# A nanobody against a GntR-type helix-turn-helix protein

The target is a protein from Nonomuraea containing a GntR-type helix-turn-helix domain, and the sequence here may cover only that domain. The site spans helical surfaces, a short strand and nearby loops.

Target sequence: MSGRGTFVGPEDVPRVSRTVRPYERIAADIAQRIRAGELRPDFPIPSETTLMQQYDVAKGTVRRAVALLRGQGWVFTVEKRGSYVSQSEDWPEG

Starting nanobody (VHH): QVQLQESGGGLVQAGGSLRLSCAASGSISSDHVMGWYRQAPGKQREFVAISYQDFTHYAGSVKGRFTISRDNAKNTVYLQMNSLEPEDTAVYYCNVVDGPRQYWGQGTQVTVSA

Here is the predicted structure of the unmutated complex.
Amino acid sequence: MSGRGTFVGPEDVPRVSRTVRPYERIAADIAQRIRAGELRPDFPIPSETTLMQQYDVAKGTVRRAVALLRGQGWVFTVEKRGSYVSQSEDWPEG
Amino acid sequence: QVQLQESGGGLVQAGGSLRLSCAASGSISSDHVMGWYRQAPGKQREFVAISYQDFTHYAGSVKGRFTISRDNAKNTVYLQMNSLEPEDTAVYYCNVVDGPRQYWGQGTQVTVSA
Repeated sequence: MSGRGTFVGPEDVPRVSRTVRPYERIAADIAQRIRAGELRPDFPIPSETTLMQQYDVAKGTVRRAVALLRGQGWVFTVEKRGSYVSQSEDWPEG
Repeated sequence: QVQLQESGGGLVQAGGSLRLSCAASGSISSDHVMGWYRQAPGKQREFVAISYQDFTHYAGSVKGRFTISRDNAKNTVYLQMNSLEPEDTAVYYCNVVDGPRQYWGQGTQVTVSA
């Protein structure tokens, strides 16, 4: 099974809140590390390989997280170099 | 340099639908992140949707109602907007992320009346 889901037991099957997908959790965590100053503008975020190891996820999941961060304005990508934290004026305010 | 032009905005009643288009002047590749943002009066611009290769992601407020799609051969990204609500009223902007560069359209107004 390519996807991962959480099963709720059969007796108590409430409408469980949707599980945040792994790429969303990773993107949110990286965004928070940027807001907190751990990852600073114009410096690289960890490599794809490092992110795979840090979050225990497949490459595709990391690429989705990075694509989300790029679309939101948190990071930018330089071909063959990796992804870097954007200037703070480009960050989303939410 | 990429130029973007949005179209398809207008007035619609609550519950209605609109389809936005964004035509790009340059080639759109699989490495580009394409997206839609919106800005309502008095609010900051907010994320609506992105498309990257076969991956799409939506803001929670529009998930299930809006669909982003892209046609790389036509250099166009679309936003199908269904079940529109007055809170969806905003200027909608197309965005393309290409490496370190972001390109923005001038926006198209969407107004949803009660």

All the structures and binding effects below are computed, and none has been measured. Numbering is sequential along each chain, not an antibody scheme. Target residues are always labelled as such, and all others belong to the nanobody.

In the starting model, CDR2 lies against target Tyr23, Glu24, Arg64, Ala67 and Leu68. CDR1 meets target Arg70, framework Tyr37 hydrogen-bonds to the backbone of target Gly71, and CDR3 reaches target Phe76. Each variant is made from, and compared with, the best design so far, called the parent sequence.

## CDR3 at the strand, CDR2 on the helices

The first variant is Gln53→Glu + Pro100→Thr. Gln53 in CDR2 has no lasting contact, while Pro100 in CDR3 rests on target Phe76. Looking at this pair, the predicted binding verdict is strongly unfavorable. Glu53 forms a salt bridge with target Arg63, which also hydrogen-bonds to Tyr52. Thr100 touches target Phe76 and Val78 and makes a backbone hydrogen bond with target Thr77. However, Asp31 loses its backbone hydrogen bond to target Arg70. That loss, or the loss of proline's rigidity, may outweigh the additions.

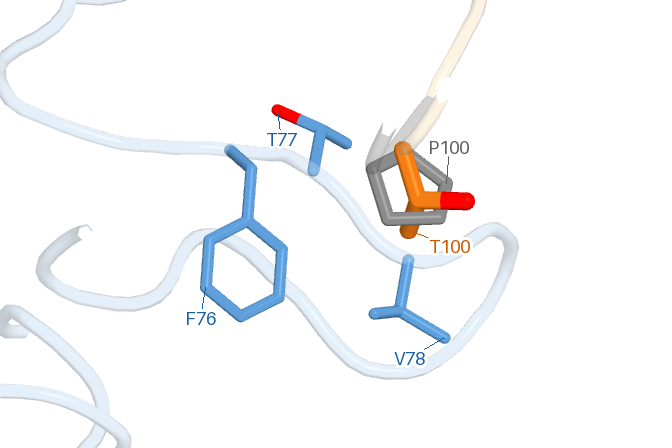
Pro100→Thr beside target Phe76, Thr77 and Val78, with the old side chain gray, the new one orange and target residues blue. Dashes in these pictures mark polar contacts in a single prediction; the discussion ignores those that don't recur across predictions.

Ile50→Tyr + Tyr52→His changes the CDR2 residues lying on target Leu68 and Ala67, respectively. The predicted grip of this variant loosens sharply. No reliable bound arrangement emerges, so there are no new contacts to read. Tyrosine may be too bulky for the space isoleucine fills, though its effect can't be separated from the histidine's.

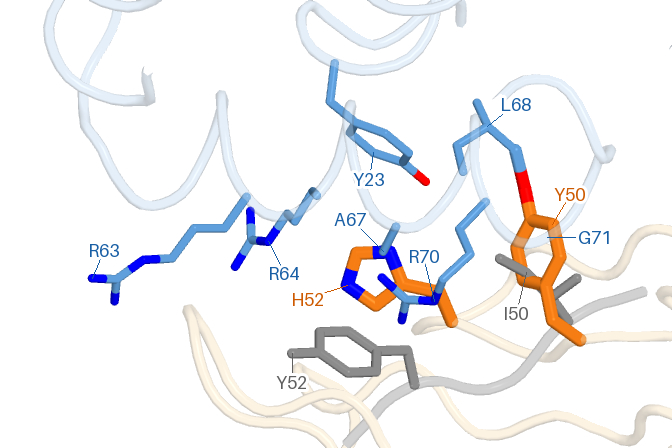
Ile50→Tyr + Tyr52→His near target Ala67, Leu68, Arg70 and Gly71.

In Asp54→Phe + Phe55→Val, the original aspartate only grazes target Arg64, whereas Phe55 sits against target Tyr23, Arg64 and Ala67. Under these mutations, computed affinity moves steeply downward, and the nanobody's placement becomes uncertain. Plausibly, a short valine can't span the surface the ring covered, and a phenylalanine next door is no substitute.

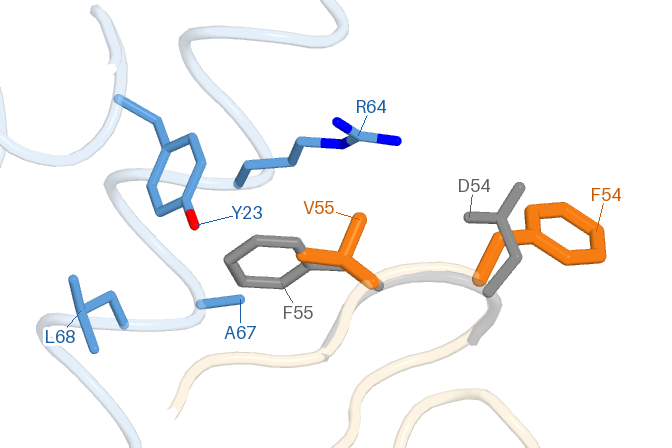
Asp54→Phe + Phe55→Val laid onto the parent's pose, with target Tyr23, Arg64, Ala67 and Leu68.

## CDR3 and the margins of the site

Ser30→Asp + Gln102→Arg replaces a CDR1 serine with no stable partner and a CDR3 glutamine that brushes target Gly73. The prediction on this target is a probable improvement, and the variant becomes the parent sequence. Arg102 hydrogen-bonds to the backbone of target Arg70 and Gly71 and lies against target Asp90. Arginine suits such a spot, since the end of a helix exposes carbonyl oxygens and an acidic side chain is close by. Asp30 still has no partner, so Arg102 is the likelier contributor, although it isn't tested alone.

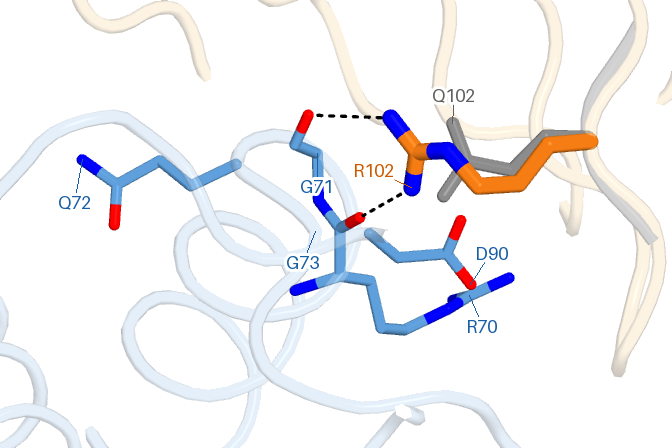
Gln102→Arg with target Arg70, Gly71, Gly73 and Asp90.

Gln53→Glu + Arg101→Lys alters a CDR2 and a CDR3 residue, neither in regular contact with the target. In terms of predicted binding, it is neither a gain nor a loss, and the parent sequence stays. Neither new side chain engages the target. The earlier salt bridge from Glu53 doesn't recur, which suggests that it depended on its surroundings, and that Pro100→Thr may have been the costly part of the first variant.

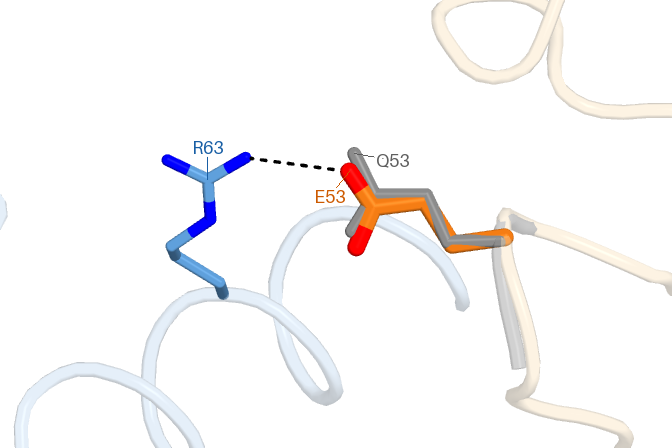
Gln53→Glu shown with target Arg63.

## Around target Tyr23, Ala67 and Gly71

Tyr52→Arg + Phe55→Tyr changes two rings that share target Ala67, with Phe55 also covering target Tyr23 and Arg64. The computed binding verdict is heavily unfavorable, and no trustworthy complex is obtained. Arginine would bring positive charge near target Arg63 and Arg64, and tyrosine's hydroxyl needs both room and a partner. Either could be the problem.

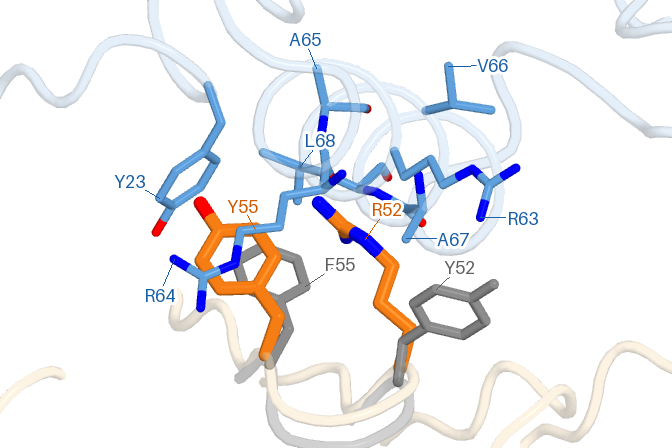
Tyr52→Arg + Phe55→Tyr superimposed on the parent's pose, near target Tyr23, Arg63, Arg64 and Ala67.

Asp31→Thr + Phe55→Met replaces that same phenylalanine along with the CDR1 residue that makes a backbone hydrogen bond to target Arg70. The modelled grip loosens greatly. Thr31 hardly reaches target Arg70, and Met55 keeps target Tyr23 and Arg64 but misses Ala67. His57 loses its hydrogen bond to target Tyr23, and Pro100 leaves target Phe76. Asp54 gains a salt bridge to target Arg64, and Thr56 gains backbone hydrogen bonds to target Arg21 and Tyr23. Changes this widespread suggest that the nanobody has shifted into a poorer fit.

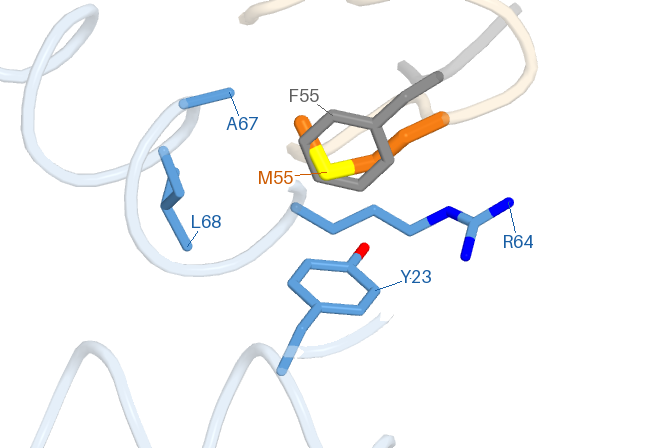
Phe55→Met beside target Tyr23, Arg64, Ala67 and Leu68.

Thr56→Asp + Asn95→His involves two glancing contacts, Thr56 in CDR2 with target Tyr23 and Asn95 in CDR3 with target Gly71. Predicted affinity moves upward, and both mutations join the parent sequence. The new residues touch the same partners just as lightly. The visible change is at Arg102, which trades its hydrogen bond to the backbone of target Gly71 for one to that of target Val75, and settles against target Gly73. An indirect adjustment of CDR3 is possible, but the mutated residues' own contacts don't explain the gain.

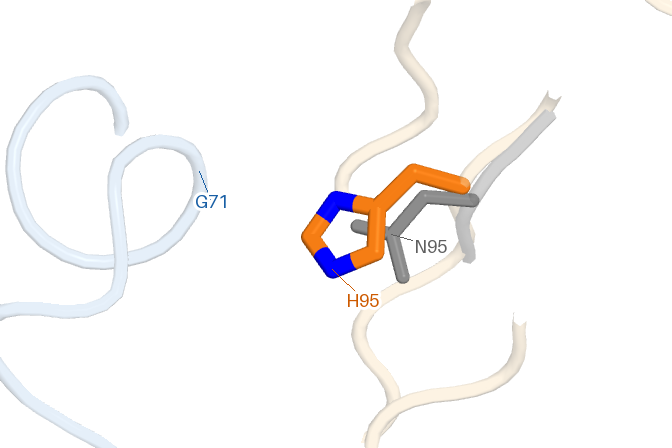
Asn95→His next to target Gly71.

Next comes Ile50→Leu + Tyr52→His. In this parent, Ile50 contacts target Leu68 and Gly71, and Tyr52 still lies on target Ala67. For predicted binding, this is a step backward. Leu50 keeps only target Leu68, while His52 retains target Ala67 and adds a hydrogen bond to target Arg70. Isoleucine and leucine are the same size but branch differently, so shape may matter here, although the smaller ring at 52 could also contribute.

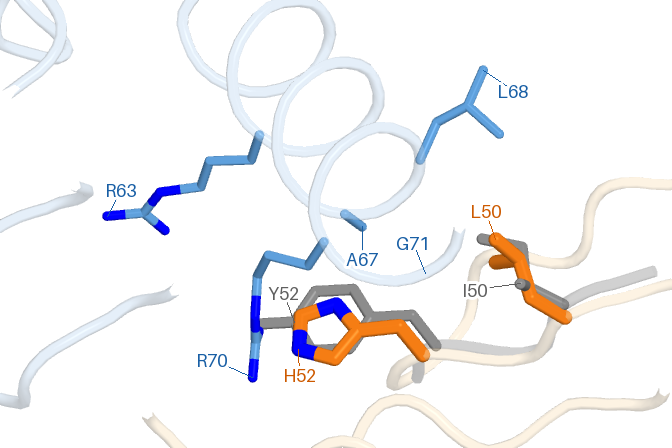
Ile50→Leu + Tyr52→His with target Ala67, Leu68, Arg70 and Gly71.

## Target Arg70 and the neighboring helix face

Val33→Leu + Arg102→His changes two neighbors of target Arg70. Val33 in CDR1 leans on it, while Arg102 bonds to the backbone of target Arg70 and Val75 and touches target Gly73 and Asp90. The prediction is a probable impairment, and a large one. Leu33 spreads across target Ala67, Arg70 and Gly71, but His102 only skims target Arg70, and Val97 loses its contact there. Histidine is shorter than arginine and mostly uncharged, so it probably can't maintain the same network. The larger leucine might also displace Val97.

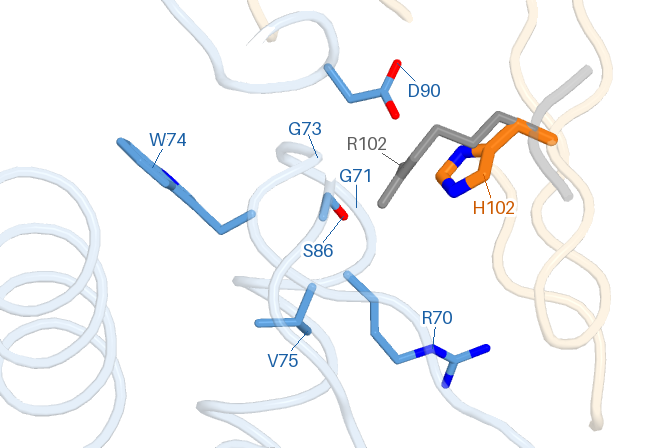
Arg102→His among target Arg70, Gly73, Val75, Ser86 and Asp90.

Val33→Asp + Phe55→Tyr alters the valine on target Arg70 and the ring on target Tyr23, Arg64 and Ala67. Here the predicted binding verdict is very unfavorable, with no well-defined docking. An aspartate near an arginine could form a salt bridge, but burying a carboxylate is expensive unless the geometry is precise. That cost or the added hydroxyl at 55 could account for the result.

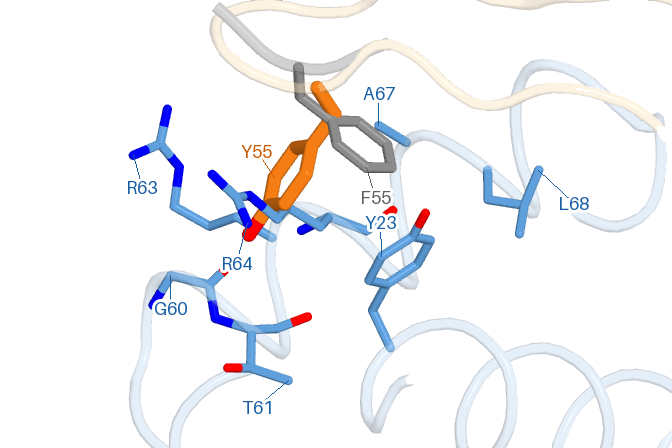
Phe55→Tyr laid onto the parent's pose, with target Tyr23, Arg63, Arg64, Ala67 and Leu68.

## Around target Glu24 and Leu68

In His57→Lys + His95→Thr, the CDR2 histidine hydrogen-bonds to target Tyr23 and nestles against target Tyr23, Glu24 and Leu68, while His95 just reaches target Gly71. The expected grip loosens severely, and the binding geometry is left unresolved. Lysine might seem a match for target Glu24, but a flexible chain probably can't reproduce a flat ring that packs and hydrogen-bonds at once. The part played by Thr95 is unknown.

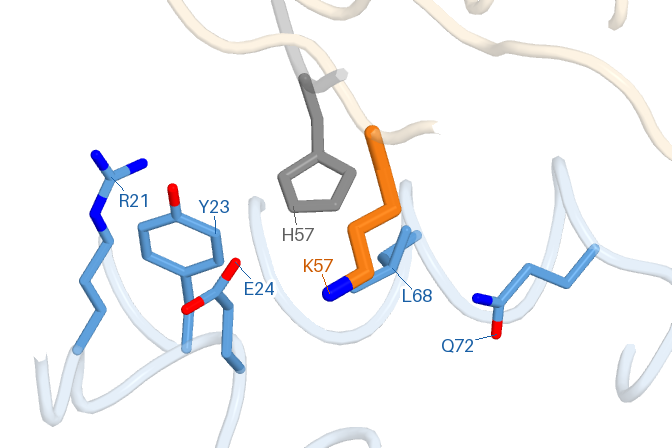
His57→Lys near target Arg21, Tyr23, Glu24 and Leu68.

Ile50→Ser + His57→Asn replaces two residues that meet target Leu68, with Ile50 also touching target Gly71 and His57 target Tyr23 and Glu24. Under this pair, modelled affinity falls a long way. The nanobody can't be placed with confidence. Both replacements are smaller and polar, so they would likely leave the hydrophobic target Leu68 poorly covered.

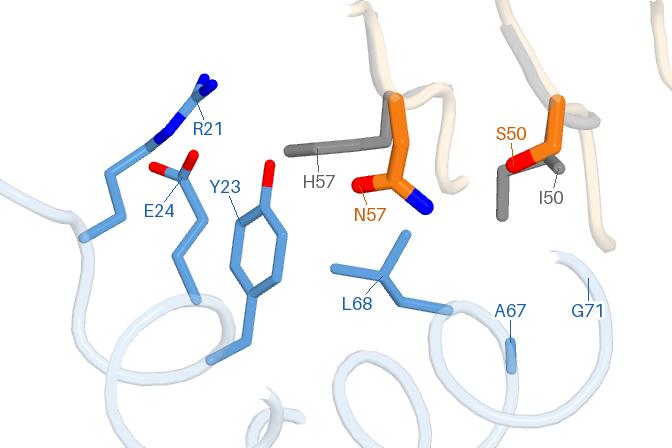
Ile50→Ser + His57→Asn overlaid on the parent's pose, with target Tyr23, Glu24, Leu68 and Gly71.

## CDR3 together with the other loops

Gln53→Arg + Gly99→His changes the uninvolved CDR2 glutamine and a CDR3 glycine that passes lightly over target Arg70, Phe76 and Thr77. In predicted binding, it is a long step backward, and no dependable structure of the complex results. Glycine may be needed for the loop's turn or for a close approach to the strand. Arg53 could also be repelled by target Arg63.

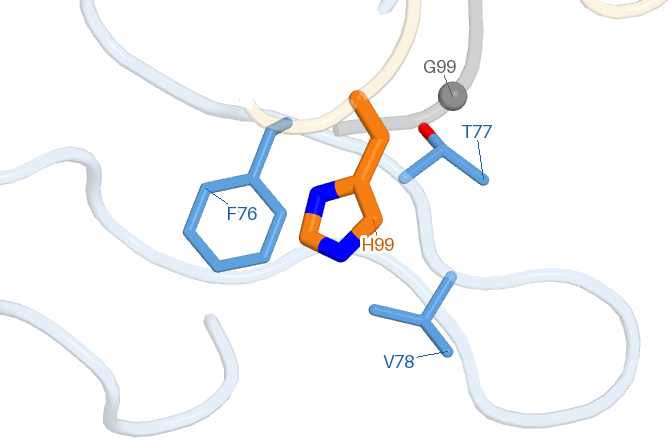
Gly99→His beside target Phe76, Thr77 and Val78.

Asp31→Arg + Arg102→Gly replaces the aspartate whose backbone bonds to target Arg70 and the arginine that engages target Arg70, Gly73, Val75 and Asp90. The computed result is a probable major impairment. Arg31 preserves the backbone hydrogen bond, while Gly102 makes no persistent contact. Losing the Arg102 network is the simplest reading, and it agrees with the His102 variant, though a positive charge at 31 beside target Arg70 may add to the cost.

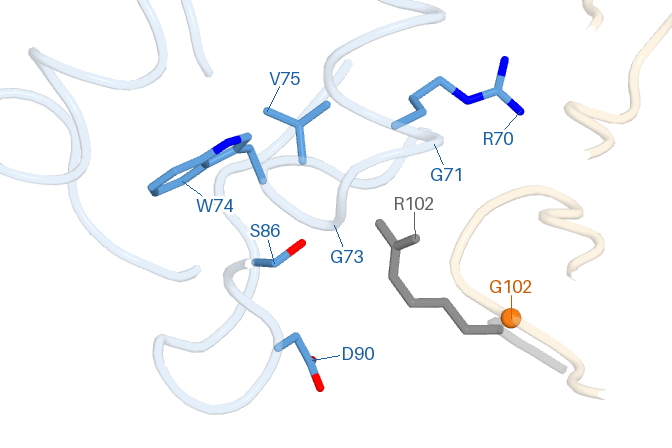
Arg102→Gly with target Arg70, Gly73, Val75, Ser86 and Asp90.

Phe55→Asp + Gly99→Pro changes the ring on target Tyr23, Arg64 and Ala67, plus the glycine by the target's strand. The modelled binding verdict is strongly unfavorable, and no clear binding mode appears. Any attraction between Asp55 and target Arg64 presumably fails to repay the lost nonpolar surface, and proline may force CDR3 into another shape.

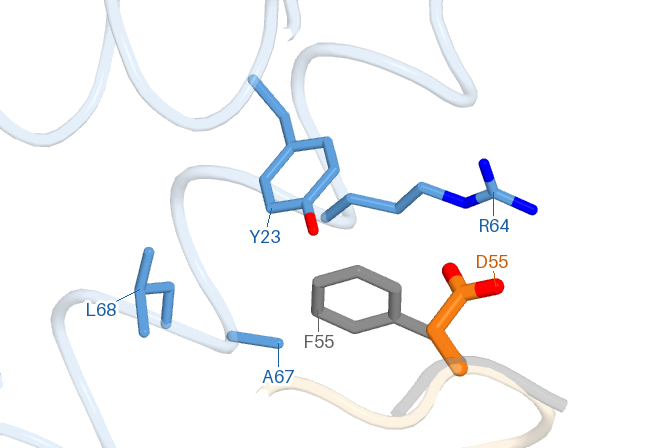
Phe55→Asp placed on the parent's pose, beside target Tyr23, Arg64, Ala67 and Leu68.

Phe55→Leu + Gly99→Tyr starts from the same two sets of contacts, on the target's helices and strand. The predicted grip loosens drastically, again without a credible docked structure. Leucine keeps the hydrophobic character but lacks a flat face, and tyrosine adds bulk where there was no side chain. Either mutation might be enough.

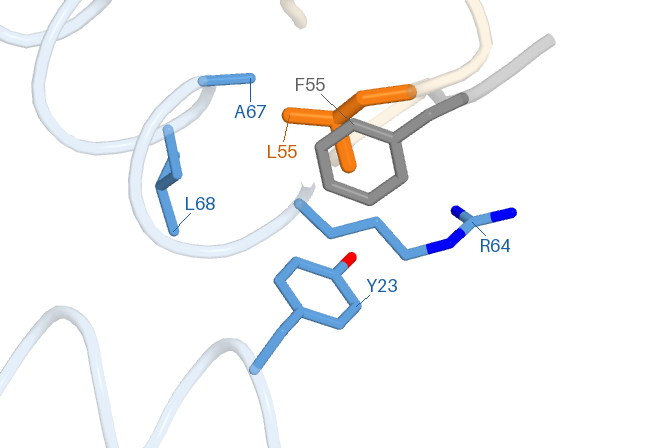
Phe55→Leu near target Tyr23, Arg64, Ala67 and Leu68.

## The loops facing target Arg70 and Tyr23

His32→Ala + Asp56→Glu changes a CDR1 histidine with no consistent contact and the CDR2 aspartate that grazes target Tyr23. Computed affinity moves upward, and this variant becomes the parent sequence. Ala32 lightly touches target Arg70, and Glu56 remains at the edge of target Tyr23. The gains lie elsewhere: Asp31 forms a salt bridge with target Arg70, Val33 reaches target Ala67, and His95 sits more fully on target Gly71. A smaller residue at 32 may let CDR1 settle closer, though the two mutations aren't tested separately.

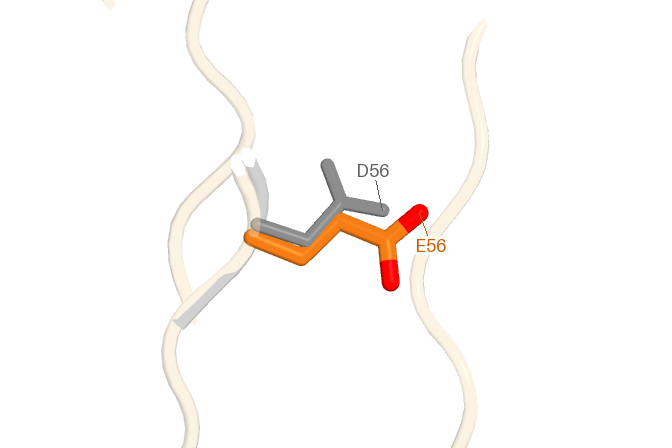
Asp56→Glu, with no target residue close enough to be drawn.

Phe55→Val + His95→Leu replaces the ring on target Tyr23, Arg64 and Ala67 and the histidine on target Gly71. In terms of expected binding, this is a large step backward. Leu95 keeps its contact, but Val55 no longer reaches target Ala67. His57 leaves target Tyr23 and hydrogen-bonds to target Glu24, and framework Phe47 comes off target Leu68. Asp54 pairs with target Arg64, and Glu56 makes a backbone hydrogen bond to target Arg21. The resemblance to the Met55 variant suggests that Phe55 holds CDR2 in register.

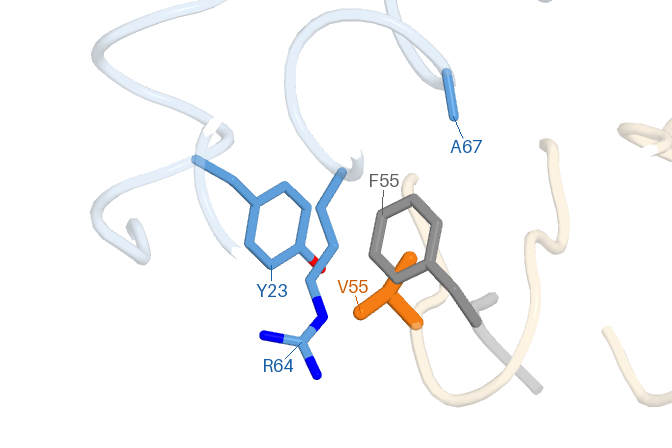
Phe55→Val with target Tyr23, Arg64 and Ala67.

## The whole interface

The best design carries Ser30→Asp + His32→Ala + Thr56→Glu + Asn95→His + Gln102→Arg, with position 56 passing through aspartate. It is predicted to bind far better than the starting nanobody, and its modelled interface is confident.

Final sequence: QVQLQESGGGLVQAGGSLRLSCAASGSISDDAVMGWYRQAPGKQREFVAISYQDFEHYAGSVKGRFTISRDNAKNTVYLQMNSLEPEDTAVYYCHVVDGPRRYWGQGTQVTVSA

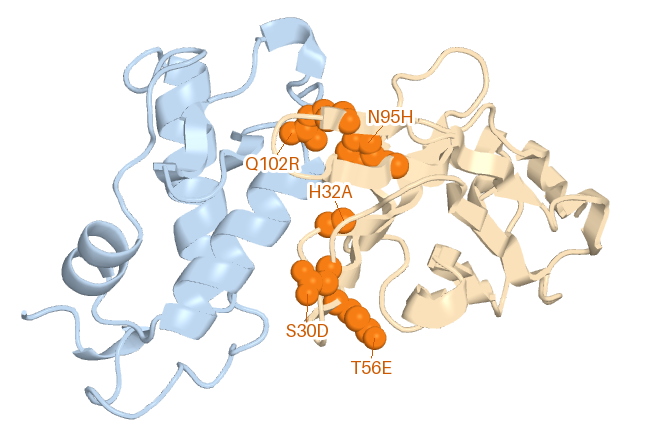
The whole final complex, with the target pale blue, the nanobody pale orange and side chains that differ from the start as orange spheres.

The predictions favor a closely fitted, largely nonpolar CDR2 against the target's helices. That means a branched Ile50 on target Leu68 and Gly71, an aromatic Tyr52 on target Ala67, Phe55 across target Tyr23, Arg64 and Ala67, and a His57 ring that both packs and hydrogen-bonds to target Tyr23. Every variant that replaces Phe55 fares far worse, although each also carries a second mutation. Framework Tyr37, Gln44 and Phe47 extend the interface but are untested.

Around target Arg70, the models favor an acidic Asp31 and compact, nonpolar Val33 and Val97. At 102 they favor a long, positively charged hydrogen-bond donor: in the final model, Arg102 bonds to the backbone of target Arg70 and Val75, hydrogen-bonds to target Ser86 and forms a salt bridge with target Asp90. Beside the target's strand, they favor keeping Gly99 and Pro100.

The predictions argue against reshaping the CDR2 core, putting charge into it, shortening residue 102 or enlarging residue 99. A new salt bridge or hydrogen bond is little reassurance when existing contacts are lost with it. The predicted gains all come from positions that had little or no contact with the target, with the central packing left intact.